The target was an RNase III domain-containing protein, with the sequence MDQKLAALGDAYVNLVYSVALSKRKGEPTGAKVDNRLLAEALKKAGLRSLLPSRIDRHKQADAAEALIVYAWVRGSMTMEEGVSILEQGEDTVEAFCSFLLTAKKKLDL

The starting design was a 93-residue minibinder, with the sequence QSLAEIIIEFGKRAVDKLLKVFKEYGFKSPDLKNEFLNFLKLTFEFFIALLKENGISTDEFKKFFKEKLEAVGDKDLEKLAKDLLAEEAKKDQ

A model of the two together, with the target as the first chain:
């Protein structure tokens, strides 16, 4: 199930990011979020303490995506809230850091 | 109140939220619409797997999913529901 949640999370994050970029540009734009960017955002959010100490960057990105999609599945955070956070952020790493912190707070983690 | 009721309720809420987003955004771009349809497919498959792993019937969720997607009146959503339900029927023999 963890692999299925990570796959769902990857798709969710890319969709939300694509919608946010499309709104910012005023035209339809598709994009994929870089694993290195997600891992950096997770680290900046201080959320690495929730993970085993020796995990690689790909697993850090999976954890970030899983956290984000889990908040959505639980009904704790709407897609629109995520789109708004990403749309308002000028720096993508900072925007995903805010996204992760918001998800953590709404899940009471 | 039961685990079955909780899982089914989460699944139904997820589908309802996604369809609300679909109606509000319109997804005029074929690429964005395809990304949305793929996420909706993965959401369906996630909850089907979760129900099966817990020994819970998938019938109520499948019926809800089919009825909700068809109610939107979008032919790509109708095709998605038809294809996914057909795939599940083959797995059930």
């Amino acid at each position: 199930m963890d692999q299925k949640l990570a796959a769902l999370g990857d798709a969710y994050v890319n969709l939300v990011y694509s919608v946010a970029l499309s709104k910012r540009k005023g035209e339809p734009t598709g994009a994929k979020v870089d694993n290195r960017l997600l891992a950096e955002a997770l680290k900046k959010a201080g959320l690495r303490s929730l993970l085993p100490s020796r995990i690689d960057r790909h697993k850090q990105a999976d954890a970030a995506e899983a956290l984000i999609v889990y908040a959505w599945v639980r009904g704790s955070m709407t897609m629109e809230e995520g789109v708004s956070i990403l749309e308002q952020g000028e720096d993508t790493v900072e925007a995903f850091c805010s996204f992760l912190l918001t998800a953590k707070k709404k899940l009471d983690l | 109140q039961s685990l079955a009721e909780i899982i089914i309720e989460f699944g139904k809420r997820a589908v309802d939220k996604l369809l609300k987003v679909f109606k509000e955004y319109g997804f005029k771009s074929p690429d964005l619409k395809n990304e949305f349809l793929n996420f909706l497919k993965l959401t369906f498959e996630f909850f089907i797997a979760l129900l099966k792993e817990n020994g819970i019937s998938t019938d109520e969720f499948k019926k809800f999913f089919k009825e909700k997607l068809e109610a939107v009146g979008d032919k790509d959503l109708e095709k998605l529901a038809k294809d996914l339900l057909a795939e599940e029927a083959k797995k059930d023999q």

The site was largely helical and hydrophobic. The binder's first helix lay against target residues V19, W72, R74 and M79, while its second ran from target P28 and S18, across L15, Y12, A11 and L8, to K4 and M1. All structures and binding outcomes described here were predicted by computer, and none was measured.

The first candidate carried A14L, in the binder's first helix, and ranked lower than the starting design. The alanine had rested against target W72. Leucine could not be placed reliably, so crowding against the tryptophan was only a plausible explanation.

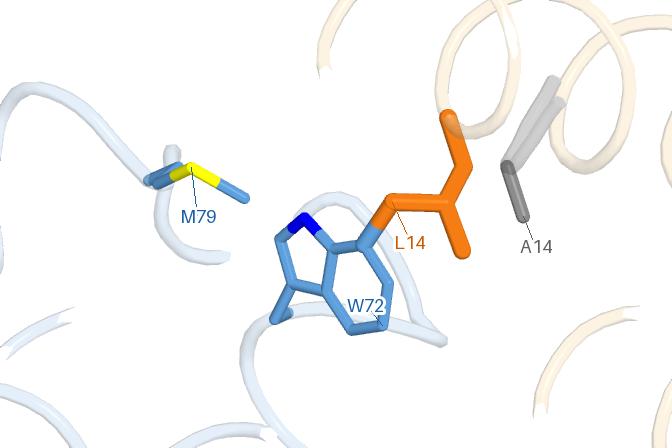
Binder substitution A14L beside target W72 and M79, with the old side chain in gray, the new one in orange and target residues in blue. In every panel, a dashed line is a polar contact in that particular model; the text counts only contacts that most of the models share.

With F39Y, in the second helix, predicted affinity fell. The phenylalanine had occupied a hydrophobic patch formed by target L8, A11, Y12, L15, V69 and W72. Burying a hydroxyl there may have been costly, although the tyrosine's position remained uncertain.

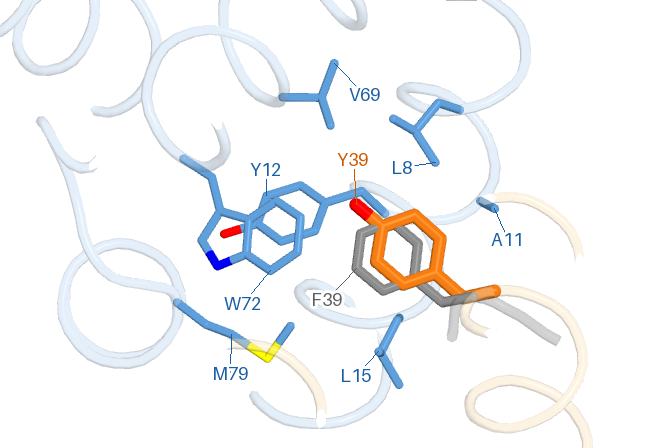
F39Y among target L8, A11, Y12, L15, V69 and W72.

The substitution L32M weakened the modelled interaction. Leucine, near the start of the second helix, had sat against target S18 and P28. No dependable geometry emerged for methionine, but its longer, more flexible chain may have fitted less well than a compact, branched one.

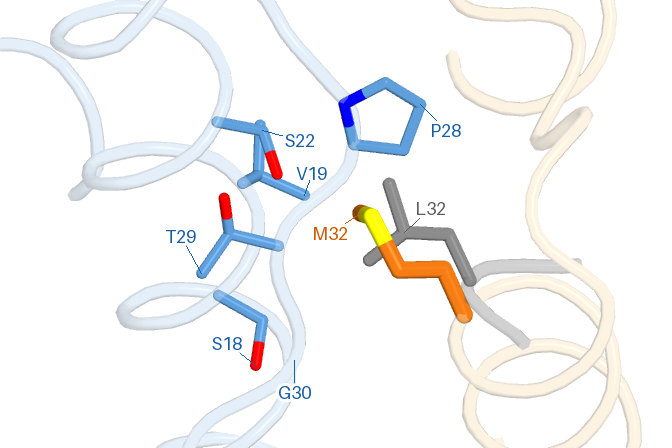
L32M near target S18, V19, S22 and P28.

A14V ranked below the starting design. What became of the contact with target W72 was unclear, as the modelled arrangement was unreliable. Valine, like leucine, is larger than alanine, which suggested limited room, and its β-branching also suits helices poorly.

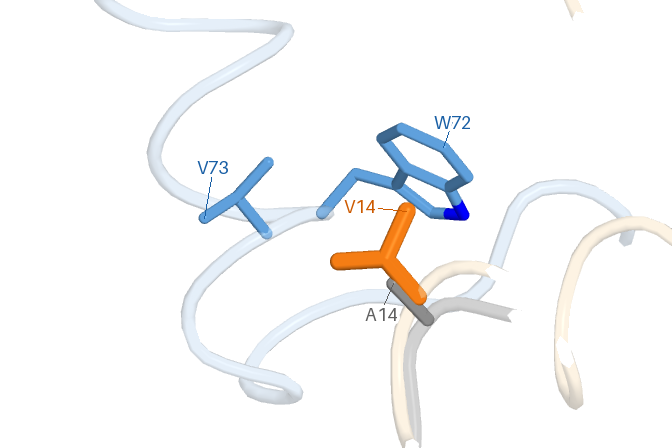
A14V beside target W72 and V73.

F10N, in the first helix, raised predicted affinity sharply, and this candidate became the working design. Phenylalanine had leaned on target R74, whereas asparagine only grazed V73 and R74. Elsewhere, binder R13 gained a hydrogen bond to the backbone of target V73, and binder E35 gained both packing and a backbone hydrogen bond with target L15. Removing the bulky ring probably allowed the binder to settle more favorably.

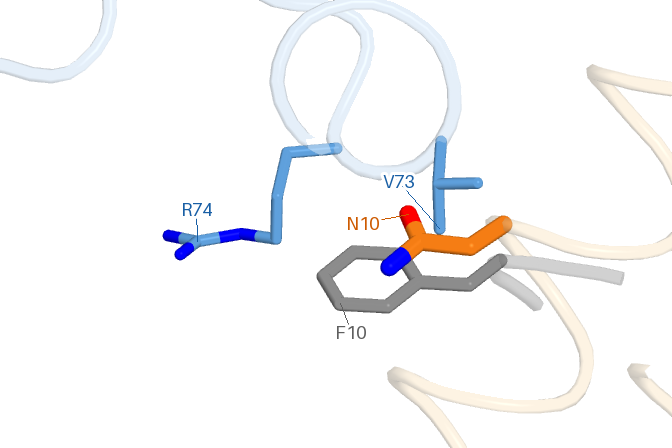
F10N beside target V73 and R74.

On this background, N38F ranked far lower. Asparagine, in the second helix, had scarcely reached target A11. Phenylalanine made fuller contact with it, but the hydrogen bond from binder E35 to the backbone of target L15 disappeared. The ring may have acted as a wedge, displacing a more useful interaction one turn away.

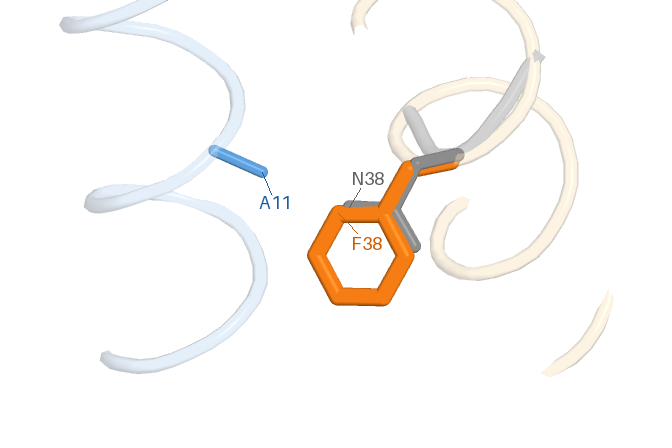
N38F facing target A11.

The modelled interaction became much weaker with E35N. Glutamate had lain against target L15 and formed hydrogen bonds to its backbone and to target S18, whereas asparagine only brushed these residues. Binder E53 also lost its packing against target M1. The shorter side chain apparently could not span the gap to its polar partners.

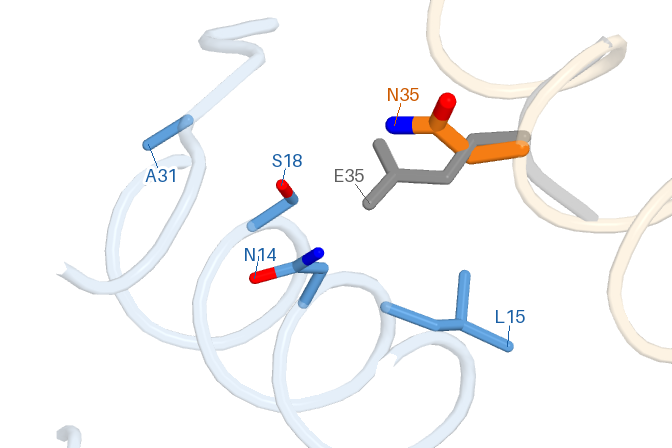
E35N near target N14, L15, S18 and A31.

L42E caused a large fall in predicted affinity. Leucine, in the second helix, had made glancing contact with target A7, L8 and A11, and glutamate pressed more closely on the latter two. Hydrogen bonds to the target backbone were lost from binder R13 (to V73 and R74) and binder E35 (to L15). A carboxylate against nonpolar residues is expensive to desolvate and may have shifted the binder.

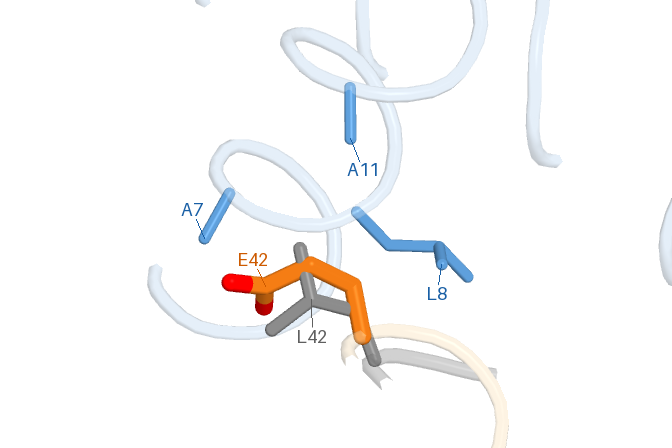
L42E opposite target A7, L8 and A11.

The candidate bearing F36W ranked far below the working design. Either ring contacted target L15 from the second helix, but with tryptophan, packing was lost between binder F27 and target V19 and between binder E53 and target M1. The larger indole presumably disturbed the fit beyond its immediate surroundings.

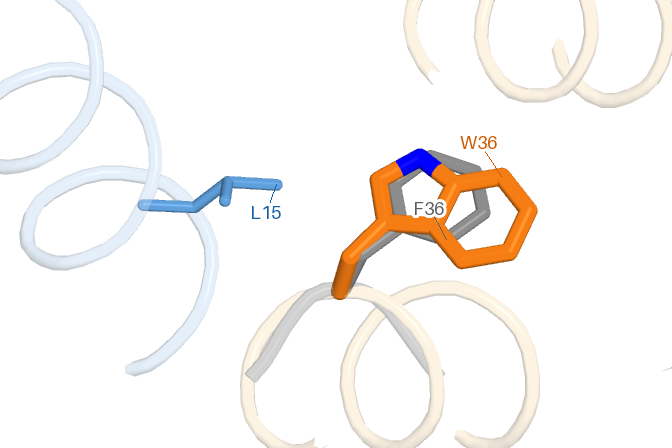
F36W beside target L15.

E35Q strengthened the modelled interaction and joined F10N in the working design. Glutamine kept the hydrogen bond to target S18 and exchanged the contacts with target L15 for a hydrogen bond to the backbone of target A31. It has the reach of glutamate, but its neutral amide can also donate to a backbone carbonyl. Given the result with asparagine, the amide seemed useful only at this length.

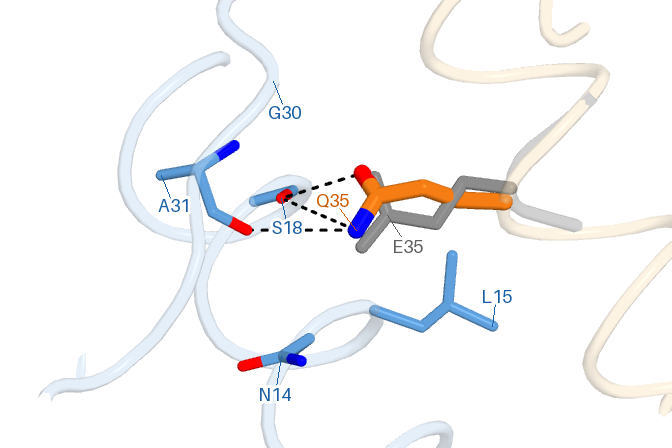
E35Q near target L15, S18, G30 and A31.

With K17E, in the first helix, predicted affinity was essentially unchanged, and the substitution was not kept. Lysine had made no consistent contact, whereas glutamate touched target T78 and M79 and formed hydrogen bonds to target W72 and the M79 backbone. Binder R13 traded its backbone bond with target R74 for one with W72, and binder L18 reached target M79. The cost of partly burying a charge may have offset these gains.

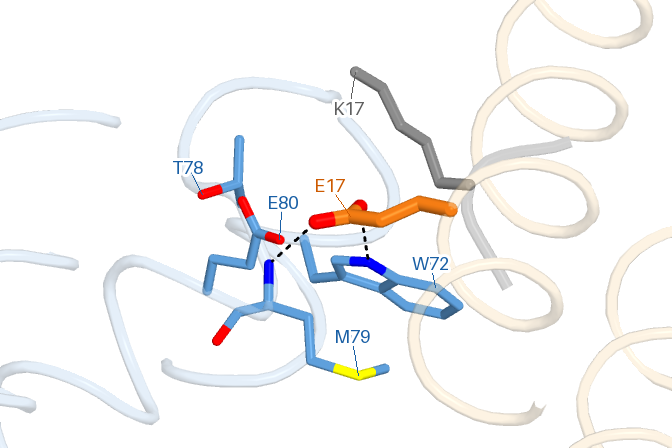
K17E beside target W72, T78, M79 and E80.

F47Y ranked lower than the working design. Phenylalanine had rested on target V73 from the second helix, but tyrosine hardly met it, and binder R13 lost its hydrogen bond to the backbone of the same valine. The added hydroxyl was probably difficult to accommodate at this nonpolar contact.

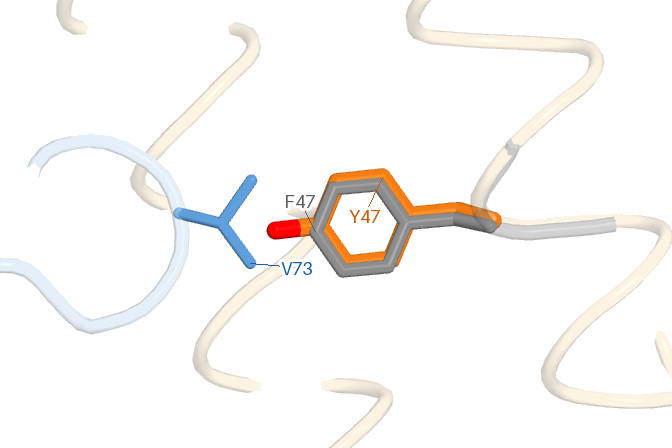
F47Y beside target V73.

F39A left the ranking about level and was not carried forward. Alanine retained only faint contact with target L8, A11 and L15 in the patch the ring had filled. New packing joined binder Y25, K28 and L42 to target K23, P28 and A7, respectively, and binder E24 no longer lay near the like charge of target E80. These changes may have compensated for the missing ring and for the lost contacts of binder R13 with target R74 and binder F27 with target L15.

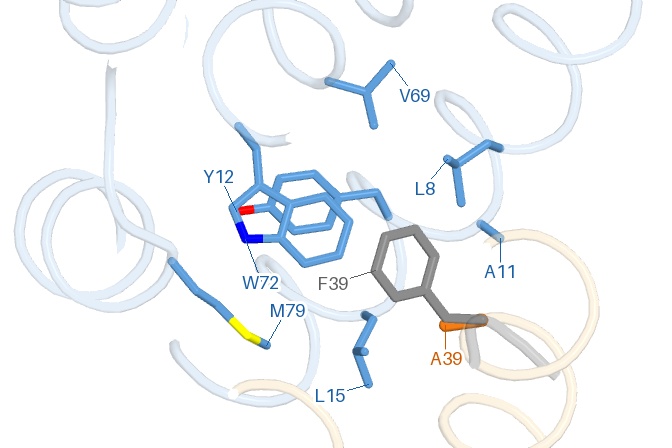
F39A among target L8, A11, Y12, L15, V69 and W72.

Predicted affinity fell steeply with R13F. Arginine had extended from the first helix to form hydrogen bonds with the backbone of target V73 and R74, while phenylalanine found no lasting contact. A phenyl ring cannot replace guanidinium as a donor to backbone carbonyls, which most likely explained the loss.

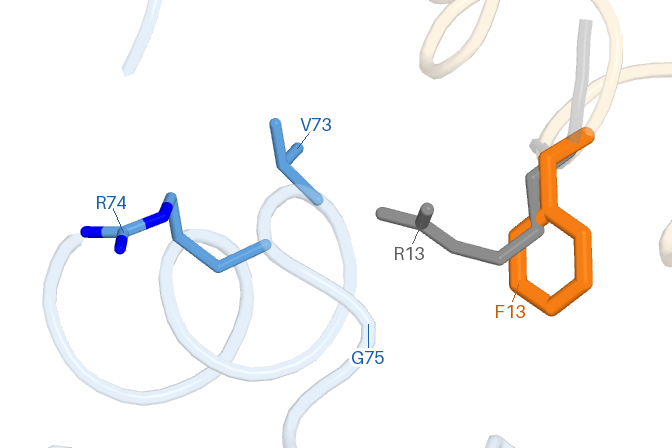
R13F near target V73, R74 and G75.

F36V made the modelled interaction weaker. Valine still touched target L15, and the surrounding changes were mixed. Binder K17 gained contact with target M79 and a salt bridge to target E80, binder K28 met target P28, and binder E24 no longer sat close to E80. However, binder R13 lost its bond to target R74, and binder V21 left target M79. These contacts did not clearly explain the result, although the tryptophan and valine variants together suggested a preference for intermediate size.

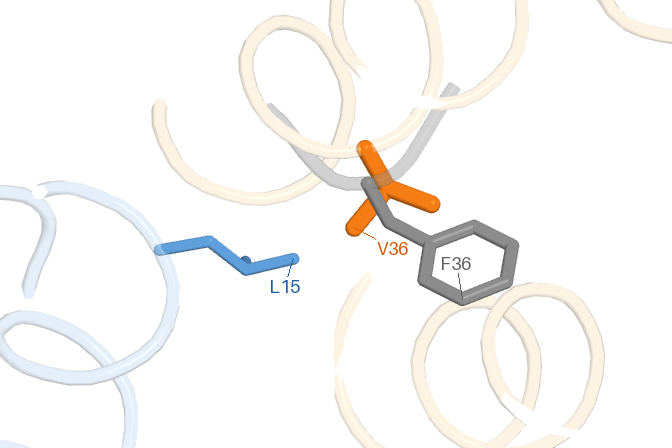
F36V beside target L15.

The A14M candidate ranked far lower. Methionine preserved alanine's contact with target W72 and extended to V73, but binder R13 lost its hydrogen bonds to the backbone of target V73 and R74, and binder F47 parted from V73. As with leucine and valine, extra bulk here appeared to obstruct the close approach of the first helix.

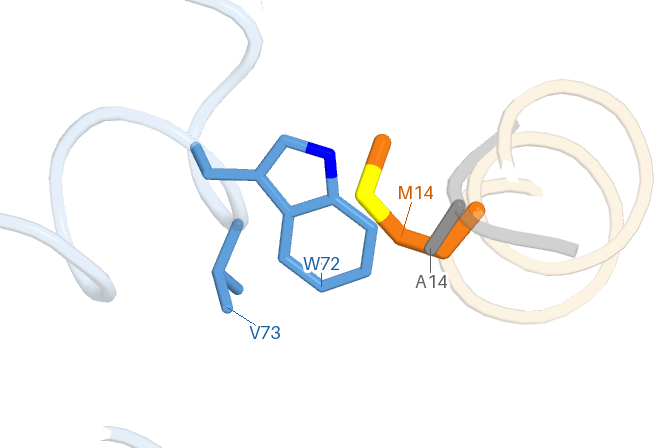
A14M beside target W72 and V73.

F39M produced no appreciable change in predicted affinity, so phenylalanine was retained. Methionine covered the same target patch except for V69. Binder Y25, K28 and F36 gained contacts with target K23, P28 and V19, respectively, while binder F27 left target L15 and V19, and binder E24 moved away from target E80. A flexible hydrophobic chain thus seemed an adequate substitute for the ring.

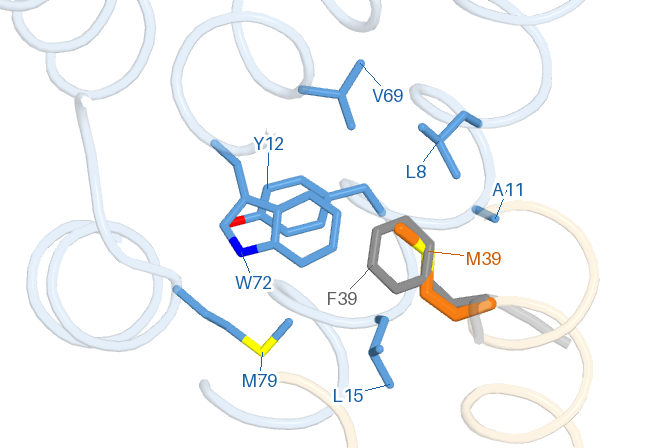
F39M among target L8, A11, Y12, L15, V69 and W72.

With F46E, the modelled interaction was much weaker. Phenylalanine, in the second helix, had nestled among target M1, K4, L5, L8 and V73. Glutamate could not be positioned with confidence, but exchanging an aromatic ring for a charge probably sacrificed substantial hydrophobic burial.

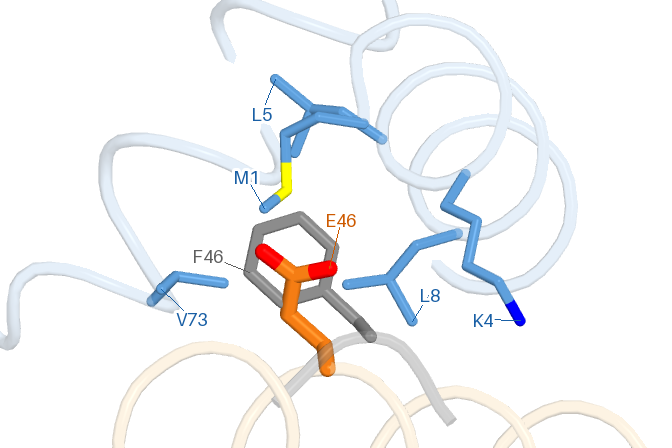
F46E among target M1, K4, L5, L8 and V73.

The best design overall combined F10N and E35Q, ranked far higher than the start and had a confidently predicted interface. Its sequence was QSLAEIIIENGKRAVDKLLKVFKEYGFKSPDLKNQFLNFLKLTFEFFIALLKENGISTDEFKKFFKEKLEAVGDKDLEKLAKDLLAEEAKKDQ

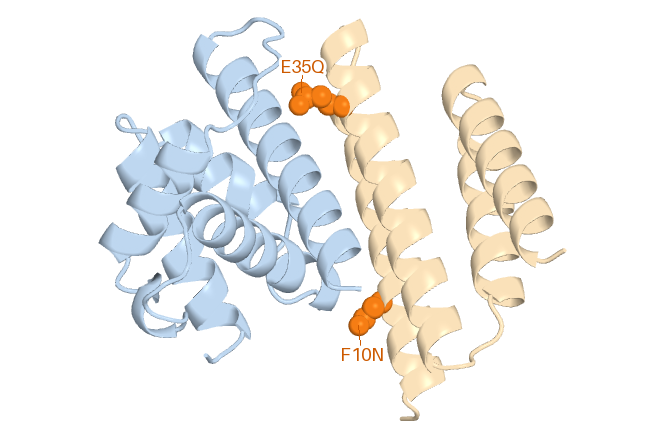
The whole final complex, with the target in pale blue, the binder in pale orange and the substituted binder side chains N10 and Q35 as orange spheres.

Taken together, the predictions favored a hydrophobic binder face flanked by long side chains that form hydrogen bonds. Phenylalanine was preferred at binder positions 36, 46 and 47, against target L15, the M1 to L8 region and V73, respectively, as was leucine at 32, against target S18 and P28. The favored polar anchors were binder R13, bonded to the backbone of target V73 and R74, and binder Q35, bonded to target S18 and the A31 backbone. The first helix did best with alanine at 14, against target W72, and a small polar residue at 10. Position 39, despite its extensive contacts, tolerated alanine and methionine. The predictions disfavored added bulk at binder positions 14, 36 and 38, shortened side chains at 35 and 36, tyrosine at 39 and 47, and negative charge at 42 and 46.